Mutations in an antibody Fv directed at a tail assembly protein

The target is a tail assembly protein, with the sequence: MTTNSPVVVTMKDIRACKMCSGGTRDFFRRHNMDWSKFLAEGLPEEQFIATGDAMAMQVVNKARERHGR

The starting Fv, with heavy (HC) and light (LC) chains each numbered sequentially, is: VH: EVQLVESGGALVQPGRSLRLSCAASGFTSGIYDSHWVRQAPGKGLEWVSGISEFGGKTGYADSVKGRFTISRDNAKNSLYLQVNSLRAEDTALYYCVKVVALVNGSSGTVTRFDYWGQGTLVTVSS VL: DIVMTQFPLSLPVTPGEPASISCRSSQSLQVSPNIHVLDWYLQKPGQSPQLLIYLASRRTSGVPDRFSGSGSGTDFTLKISRVEAEDVGVYYCMQFLEGRTFGQGTRLEIK

In silico complex, binder last:
């Protein structure tokens, strides 16, 4: 039995939580998260989970729903 | 050097109110996820409230809902906790906490750590 | 509401010997195969708490490698391979899946 692939957060998940792109970009800068990579291919859920931020956790929940988890 | 300094704790009678403040300095990239955690004398840690970096979403422990209000002022780099209708069980040292998570650009690995202030003491006594 | 239960609550240890602290949650803290939203804190005498281990098993900067965290689901363990005098204090586990909840604390003492 193989492990599930990592959940990847994308802009779809940010929009599903109705957060603005400006606030999201500031969040990325504060955590040294790669904005260009996020737009191109998304980022692993761990980066968001590790912040412990309540809205980041909601974004992860949306990404997991999108991955059927 | 990162510092968090709490203030506003006092000895008060039950039913009164206080405003706790936390002044932050030395943070290089702005406001992080912020929390209040309290510790009654000789007891363990209890999370009280937090405020999200995104849009100021707030959370509260059931024990303080409706009585406590967390807020922040980004221009002053300050976090506040309005504590109303104080009860004896609210007696505690109140800590300001900020969580930092930084992603390594090369590896994508996350390093996480936090900062705690020294605490400000609230004593509720008749 | 997620309940966090620690044991033992008091842990006297001879210097140089290992120590093990357990933490149990009322719900699974696993959010993915390799990610558990469980942190460990140490509060040394007279000091504010400090983060020791994050995401169950990762040491924060400056934490010696004699500290290790393990576990999954609902059962987590903090181990110290060789206890030193500076390790005395109260150890707390904390979940952040929903809100935040600390365990009751484990007081580590030198006997």
């Amino acid at each position: 039995m193989t492990t599930n692939s990592p959940v990847v957060v994308t802009m779809k998940d940010i929009r599903a939580c109705k957060m603005c792109s400006g606030g999201t970009r500031d969040f990325f800068r504060r955590h040294n998260m790669d904005w260009s990579k996020f737009l191109a291919e998304g980022l692993p859920e761990e980066q968001f989970i590790a912040t412990g931020d309540a809205m980041a956790m909601q974004v992860v929940n949306k990404a997991r729903e999108r991955h059927g988890r | 050097e990162v510092q968090l300094v709490e203030s506003g704790g006092a000895l008060v009678q039950p039913g009164r109110s206080l405003r706790l403040s936390c002044a932050a300095s030395g943070f290089t990239s702005g406001i992080y996820d912020s929390h209040w955690v309290r510790q009654a004398p000789g007891k363990g840690l209890e999370w009280v409230s937090g405020i999200s970096e995104f849009g100021g979403k707030t959370g509260y422990a059931d024990s303080v809902k409706g009585r406590f209000t967390i807020s922040r002022d980004n221009a002053k780099n300050s976090l506040y906790l309005q504590v109303n209708s104080l009860r004896a069980e609210d007696t505690a040292l109140y800590y300001c906490v900020k969580v930092v998570a930084l992603v390594n650009g090369s590896s994508g690995t996350v390093t996480r750590f936090d900062y705690w202030g020294q605490g400000t003491l609230v004593t509720v006594s008749s | 509401d997620i309940v966090m239960t620690q044991f033992p609550l008091s842990l006297p240890v001879t210097p140089g010997e290992p120590a093990s602290i357990s933490c149990r949650s009322s719900q699974s803290l696993q959010v993915s195969p390799n990610i558990h939203v469980l942190d460990w804190y140490l509060q040394k005498p007279g000091q504010s708490p400090q983060l020791l281990i994050y995401l169950a098993s990762r040491r924060t900067s400056g934490v010696p490698d004699r500290f290790s965290g393990s576990g999954s689901g609902t059962d987590f363990t903090l181990k110290i391979s060789r206890v030193e005098a500076e390790d005395v204090g109260v150890y707390y586990c904390m979940q952040f899946l929903e809100g935040r909840t600390f365990g009751q604390g484990t007081r580590l003492e030198i006997k």

Nothing here is measured in a laboratory: the structures are predicted, and each effect is judged from the modelled interface.

The HC Y32→L + HC F54→G + HC K57→I + LC R58→Y mutant shows greatly reduced predicted binding relative to the starting design, which remains the running best. Originally, HC F54 in CDR-H2 rests on target M19, F27 and M55, HC K57 also meets target M55, and HC Y32 grazes target R30. LC R58 in CDR-L2 forms a salt bridge with target E46. The mutant cannot be placed reliably on the target. Uncovering the hydrophobic patch and removing a charge pair are both plausible causes.

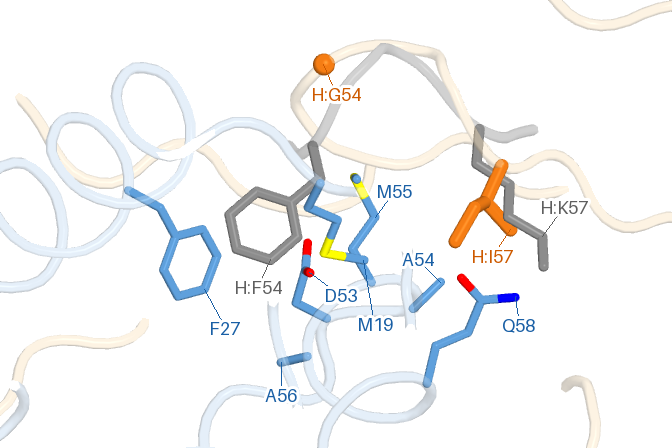
HC K57→I and HC F54→G near target M19, F27 and M55, with old side chains gray, new ones orange and target residues blue. Dashes in these pictures mark polar contacts in a single prediction; the text goes by what most predictions agree on, which may be fewer bonds.

The predicted affinity conferred by HC Y32→S + HC G108→S trails that of the running best. HC position 32, in CDR-H1, now brushes target H31 instead of R30, and HC position 108, in CDR-H3, loses its faint contact with target Q47. Elsewhere, hydrogen bonds disappear between the HC I31 backbone and target R30 and between HC R112 and the target A50 backbone, so the cost may be indirect.

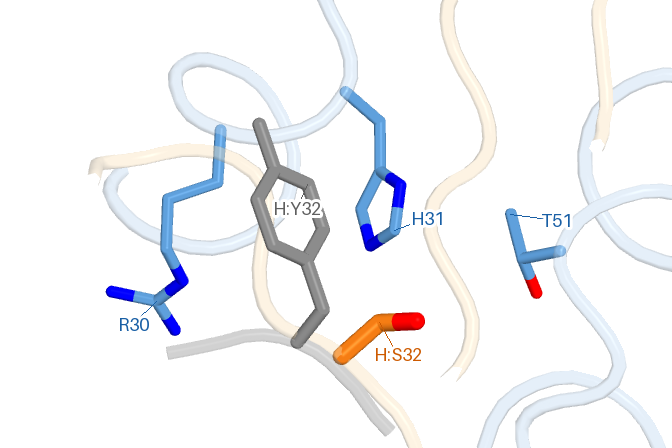
HC Y32→S beside target R30, H31 and T51.

Consider HC F54→S + HC V110→L + LC I35→P + LC R58→S, which sharply worsens predicted binding. In the running best, HC V110 lies against target Q47 and A50, and LC I35 against target E45, E46 and I49. No dependable pose emerges for the mutant. The serines can replace neither a hydrophobic ring nor a positive charge, and proline may distort CDR-L1, but these effects cannot be separated.

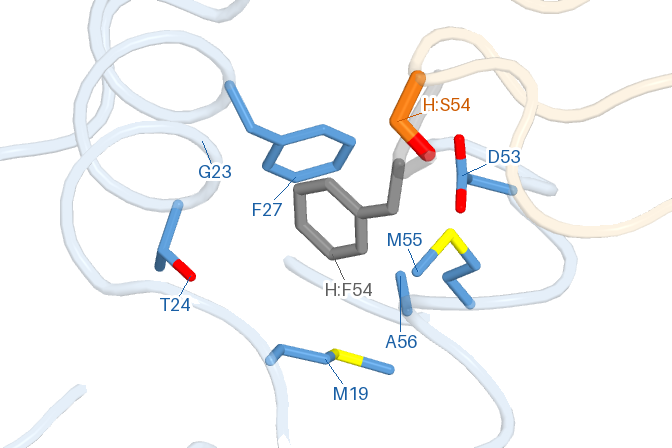
HC F54→S among target M19, F27 and M55.

The LC F96→N + LC L97→F mutant shows much weaker modelled binding than the running best. In CDR-L3, the ring lying on target G52 gives way to an asparagine that hydrogen bonds to that glycine's backbone. LC F97 loses the leucine's slight contact with target M57, which LC V31 now meets. The bond from HC R112 to target A50 is again lost. A polar contact may be poor compensation for a ring covering exposed backbone, although either mutation could be responsible.

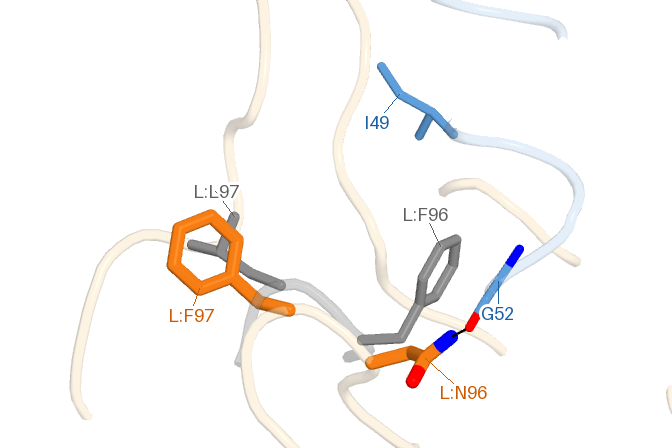
LC F96→N and LC L97→F near target I49 and G52.

The computed affinity conferred by HC A101→K + HC L102→Y + LC F96→L + LC R100→Y falls far below that of the running best. HC A101 normally sits on target T51 and bonds through its backbone to target H31, which HC L102 also touches. LC F96 and LC R100 both engage target G52, the latter by a hydrogen bond to its backbone. The mutant's placement is uncertain. Lysine may not fit the space occupied by alanine, and the LC mutations may loosen the hold on the glycine.

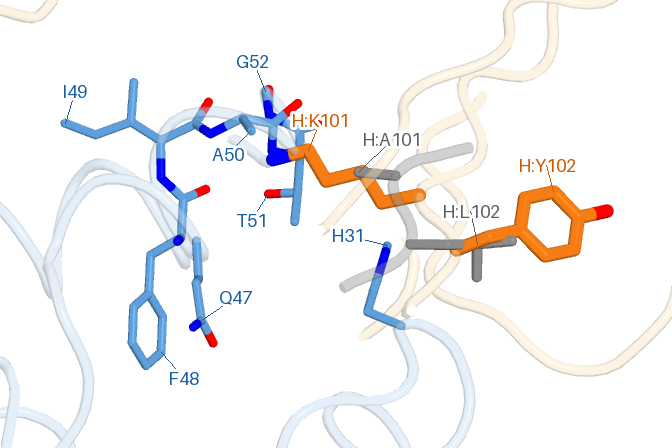
HC A101→K and HC L102→Y, laid onto the earlier design's pose, with target H31, A50 and T51.

Consider HC E53→Q + HC F54→M + HC L102→F + LC V31→L, which is predicted to worsen binding. HC Q53 keeps the hydrogen bonds to target H31 and D53 but gives up the salt bridge to target R30, and HC I31 loses its bond to that arginine. HC F102 shifts from target H31 to N32. HC M54 extends its packing to target T24 and A56, and LC L31 reaches target I49. The added packing apparently fails to offset the losses, though no single cause is isolated.

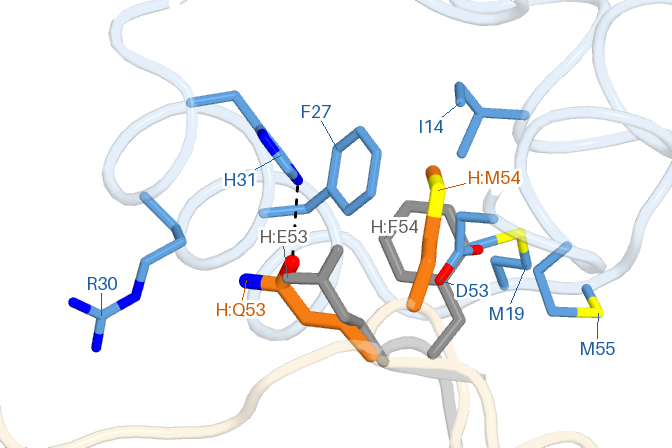
HC F54→M and HC E53→Q with target M19, F27, R30, H31 and M55.

The HC F54→I + LC H36→N + LC R58→K + LC T60→A mutant shows essentially unchanged predicted binding and is not carried forward. HC I54 still covers target M19, F27 and M55, suggesting that this patch does not require an aromatic ring. LC K58 preserves the salt bridge to target E46, and LC positions 36 and 60 have no stable target contact before or after. The bond from HC I31 to target R30 is lost without evident cost.

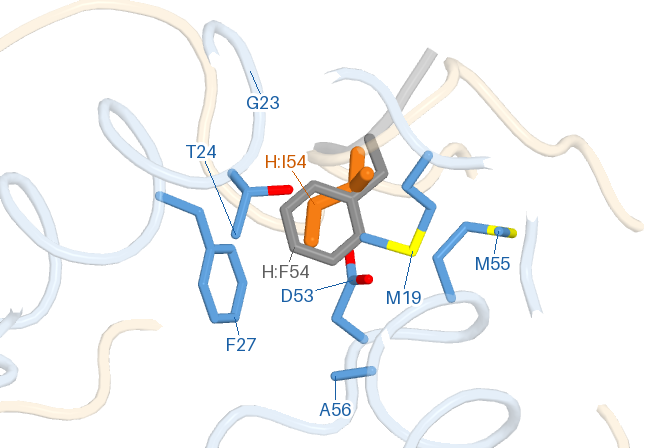
HC F54→I against target M19, F27 and M55.

The expected affinity conferred by HC A101→L + HC L102→Y + HC V110→N + LC F96→H trails that of the running best by a wide margin. The original residues pack against target T51, H31, Q47 with A50, and G52, respectively, and the mutant yields no trustworthy complex. Crowding at HC position 101 is again a candidate explanation, as is putting polar side chains in place of nonpolar packing.

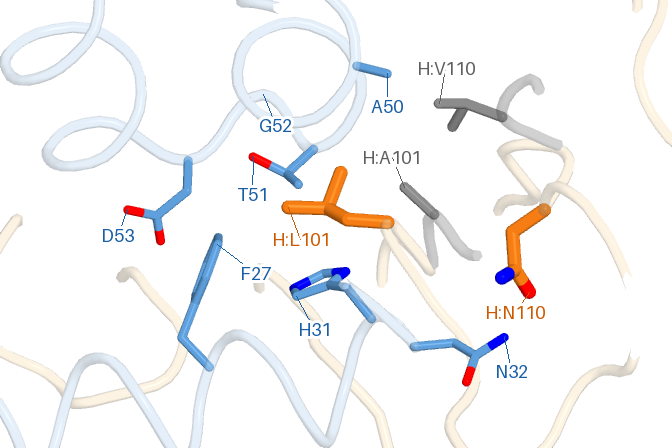
HC A101→L and HC V110→N, superimposed on the earlier design's pose, near target H31, A50 and T51.

Consider HC I31→R + HC F54→I + HC G105→Q + LC V31→Y, which improves predicted binding and becomes the running best. HC R31 exchanges a backbone bond to target R30 for packing against it, despite their like charges, and forms a salt bridge with target D26. Where glycine only grazed target N32, HC Q105 hydrogen bonds to its side chain and backbone and also touches target D34. LC V31 offered just a backbone bond to target R64, whereas LC Y31 lies across target I49, M57, V60 and R64 and bonds to target N61 and the M57 backbone. Because HC I54 merely preserves existing packing, the gain probably comes from one or more of the three enlarged side chains.

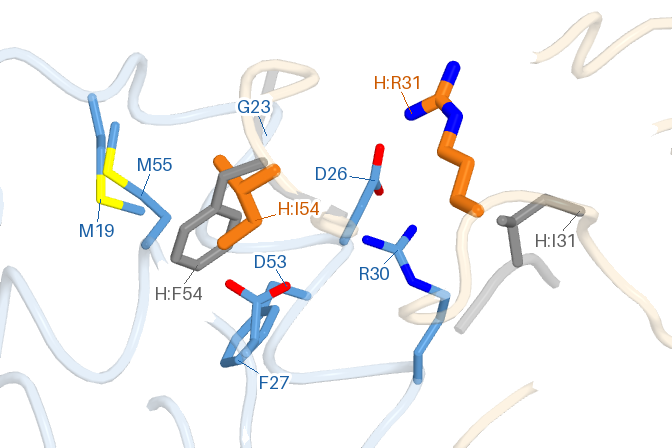
HC F54→I and HC I31→R with target M19, D26, F27, R30 and M55.

The HC Y32→L + LC R58→K mutant shows about the same modelled binding as the running best, which is retained. Leucine gives up the tyrosine's packing on target R30, while lysine maintains the salt bridge to target E46. The tyrosine contact thus seems dispensable, and either basic residue appears to serve opposite the glutamate.

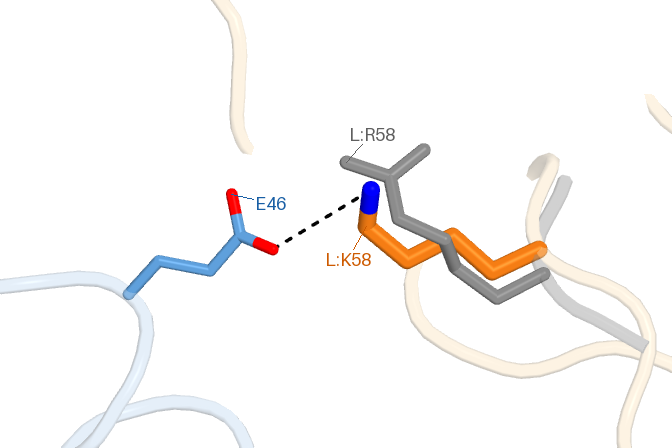
LC R58→K opposite target E46.

The predicted affinity conferred by HC E53→L + HC I54→L + HC V99→M + LC I35→V roughly equals that of the running best, and these mutations are not kept. HC L53 loses the salt bridge to target R30 and the hydrogen bond to target H31, yet still packs on both and on target F27, so packing may matter more here than charge. HC L54 holds the hydrophobic patch and adds target A56. HC M99 loses a marginal contact with target T51, and LC V35 keeps target E46 and I49 but not E45. Small gains and losses may also cancel.

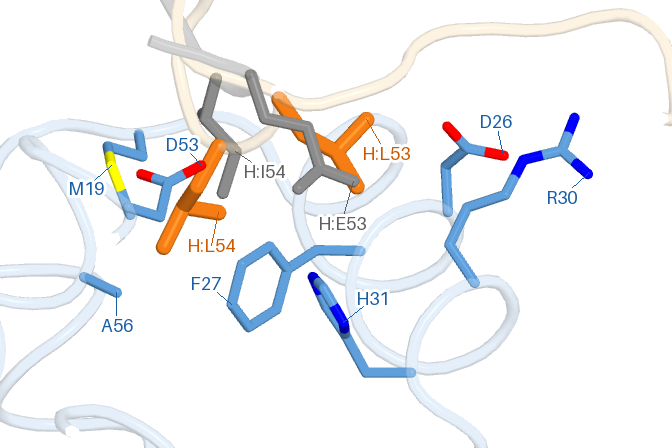
HC I54→L and HC E53→L among target M19, F27, R30 and H31.

Consider HC D33→F + HC A101→S + HC R112→F + LC P33→L, which is expected to weaken binding severely. HC F33 replaces a like-charge approach to target D53 with packing, and LC L33 settles against target N4. HC S101 gains a hydrogen bond to target H31 but leaves target T51. HC F112 lies on target A50 and T51 but cannot make the arginine's bond to the A50 backbone. That bond is also missing in earlier mutants with weaker predicted binding, although the contacts do not fully explain so large a drop.

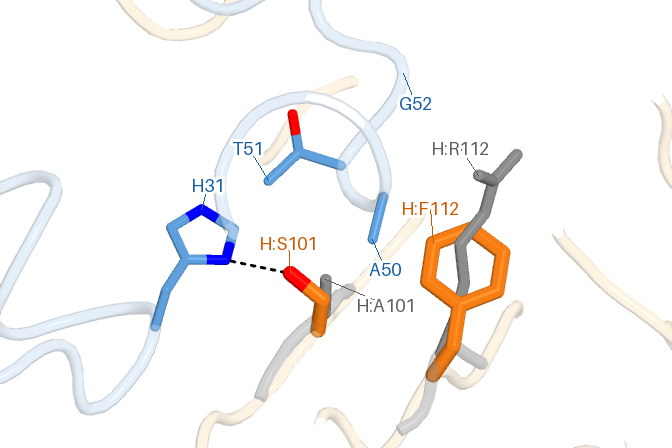
HC A101→S and HC R112→F beside target H31, A50, T51 and G52.

The HC L102→Y + HC G108→V + LC I35→L + LC R58→V mutant shows far lower computed binding than the running best. HC Y102 moves from target H31 to N32, as phenylalanine did, and HC V108 lacks the backbone bond to target Q47 that glycine makes in the running best. LC L35 no longer reaches target E45, and LC V58 forfeits the salt bridge to target E46. Hydrogen bonds from HC Q105 to target N32 and from LC S32 to target E45 also vanish. The decline may reflect a general loosening along the helix bearing target E45 to Q47.

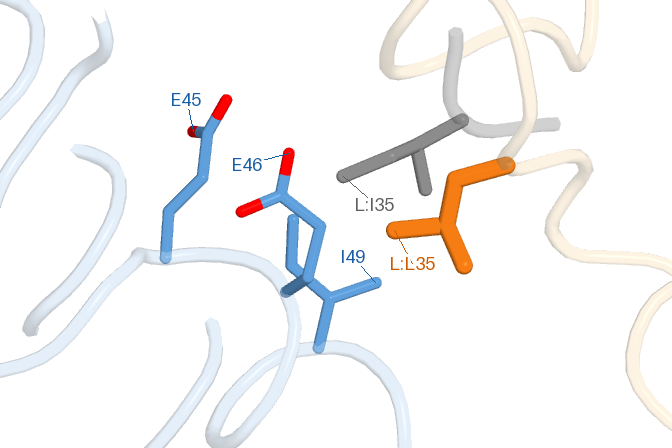
LC I35→L next to target E45, E46 and I49.

The modelled affinity conferred by HC D33→N + HC V110→P exceeds that of the running best, and both mutations are carried forward. In CDR-H1, HC N33 removes a negative charge near target D53, packs against that residue and hydrogen bonds to the backbone of target T51 and G52. HC P110 retains contact with target Q47 and A50 and adds target E46. Relief of repulsion and stiffening of CDR-H3 are both reasonable explanations, but neither mutation is tested alone.

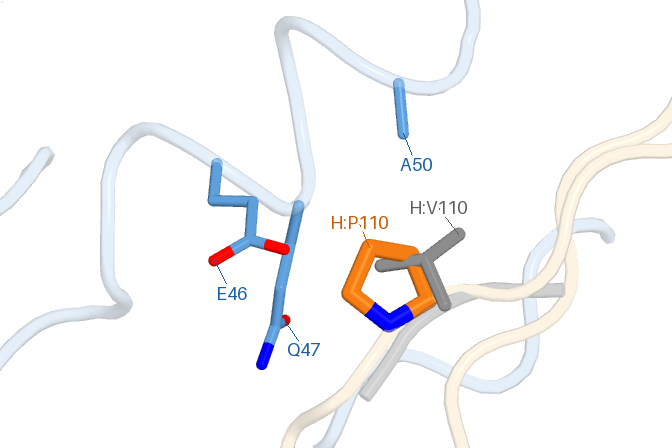
HC V110→P against target E46, Q47 and A50.

Consider LC H36→N + LC R58→K, which leaves predicted binding about the same and is not adopted. Neither residue at LC position 36 engages the target steadily. Lysine loses the arginine's packing on target E46 but keeps the salt bridge, again suggesting that charge is the useful feature.

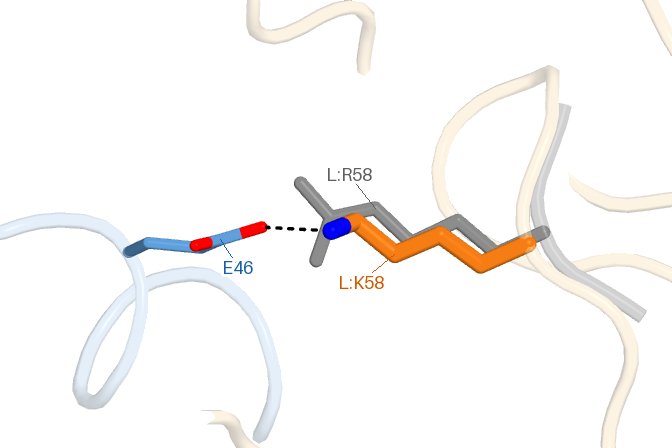
LC R58→K with target E46.

The HC S29→W + HC A101→K + HC V103→E + HC R112→N mutant shows greatly reduced predicted binding. In the running best, HC S29 touches target R30, HC A101 fits against target A50 and T51, and HC R112 bonds to the target A50 backbone. HC V103 uses its backbone to bond with target H31 and N32 while packing on target M33 and Q47. With no reliable structure for the mutant, crowding, misplaced charge and loss of the arginine's bond all remain possible causes.

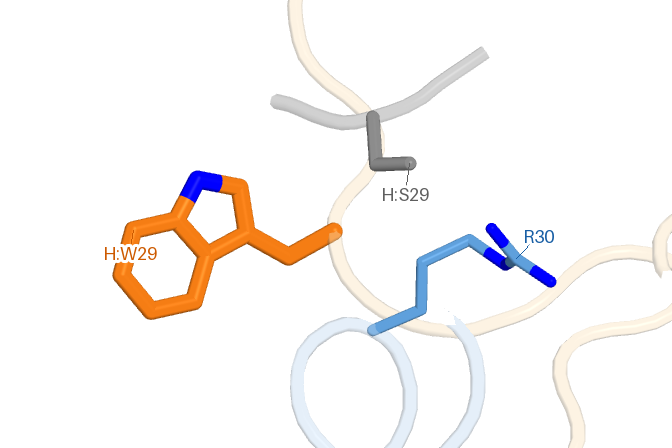
HC S29→W, placed on the earlier design's pose, beside target R30.

The predicted affinity conferred by HC Y32→L + HC V100→L + HC D114→A + LC Y31→W exceeds that of the running best, and all are kept. LC W31 covers target I49, M57, V60 and R64 as tyrosine did. It trades the hydrogen bonds to target M57 and N61 for one to target E45 and for packing on target N61. HC L32 gives up the tyrosine's hydrogen bond and packing and, like HC L100, only skims target R30 and H31. HC position 114 has no steady target contact in either form. The broader indole ring is the most visible explanation, but the HC mutations could contribute through loop shape.

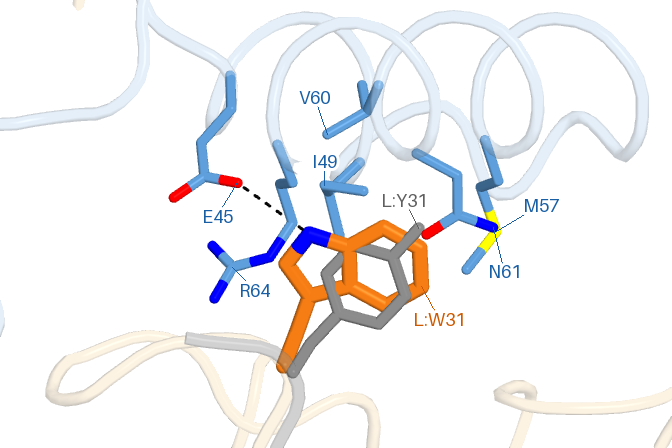
LC Y31→W among target E45, I49, M57, V60, N61 and R64.

This mutant is the best design overall and is predicted to bind far better than the start. It carries HC I31→R + HC Y32→L + HC D33→N + HC F54→I + HC V100→L + HC G105→Q + HC V110→P + HC D114→A + LC V31→W, and its sequence is: VH: EVQLVESGGALVQPGRSLRLSCAASGFTSGRLNSHWVRQAPGKGLEWVSGISEIGGKTGYADSVKGRFTISRDNAKNSLYLQVNSLRAEDTALYYCVKVLALVNQSSGTPTRFAYWGQGTLVTVSS VL: DIVMTQFPLSLPVTPGEPASISCRSSQSLQWSPNIHVLDWYLQKPGQSPQLLIYLASRRTSGVPDRFSGSGSGTDFTLKISRVEAEDVGVYYCMQFLEGRTFGQGTRLEIK

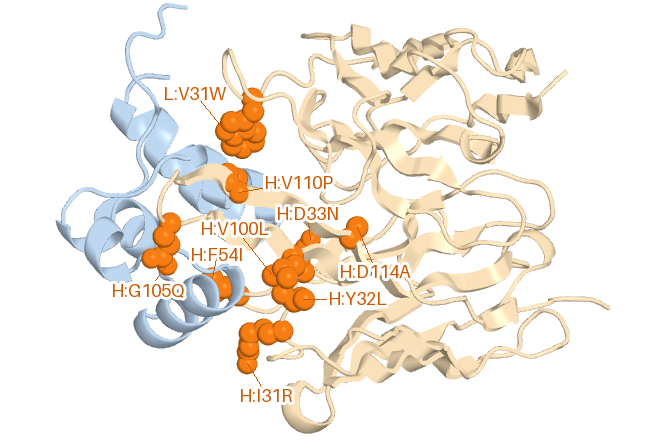
The final complex, with the target pale blue, the binder pale orange and side chains that differ from the start as orange spheres.

The predictions favor a binder that covers two largely hydrophobic surfaces. The patch around target M19 and F27 accepts phenylalanine, isoleucine or leucine at HC 54, and the surface formed by target I49, M57 and V60 suits a large aromatic residue at LC 31 that can also donate a hydrogen bond. Among the polar positions, they favor arginine or lysine at LC 58 opposite target E46, a neutral amide at HC 33 beside target D53, and glutamine at HC 105 on target N32. HC R31 also accompanies a gain, although its salt bridge to target D26 is absent from the final model.

In CDR-H3, the favored designs keep HC A101, L102 and V103 against target H31, HC G108 and P110 against target Q47, and HC R112 bonded to the target A50 backbone, while LC F96 and R100 hold target G52. Because every mutant combines several mutations, these preferences are inferences. On that basis, the predictions argue against glycine or serine at HC 54, anything larger than alanine at HC 101, aromatic residues at HC 102, an uncharged LC 58, and replacement of HC G108, HC R112 or LC F96.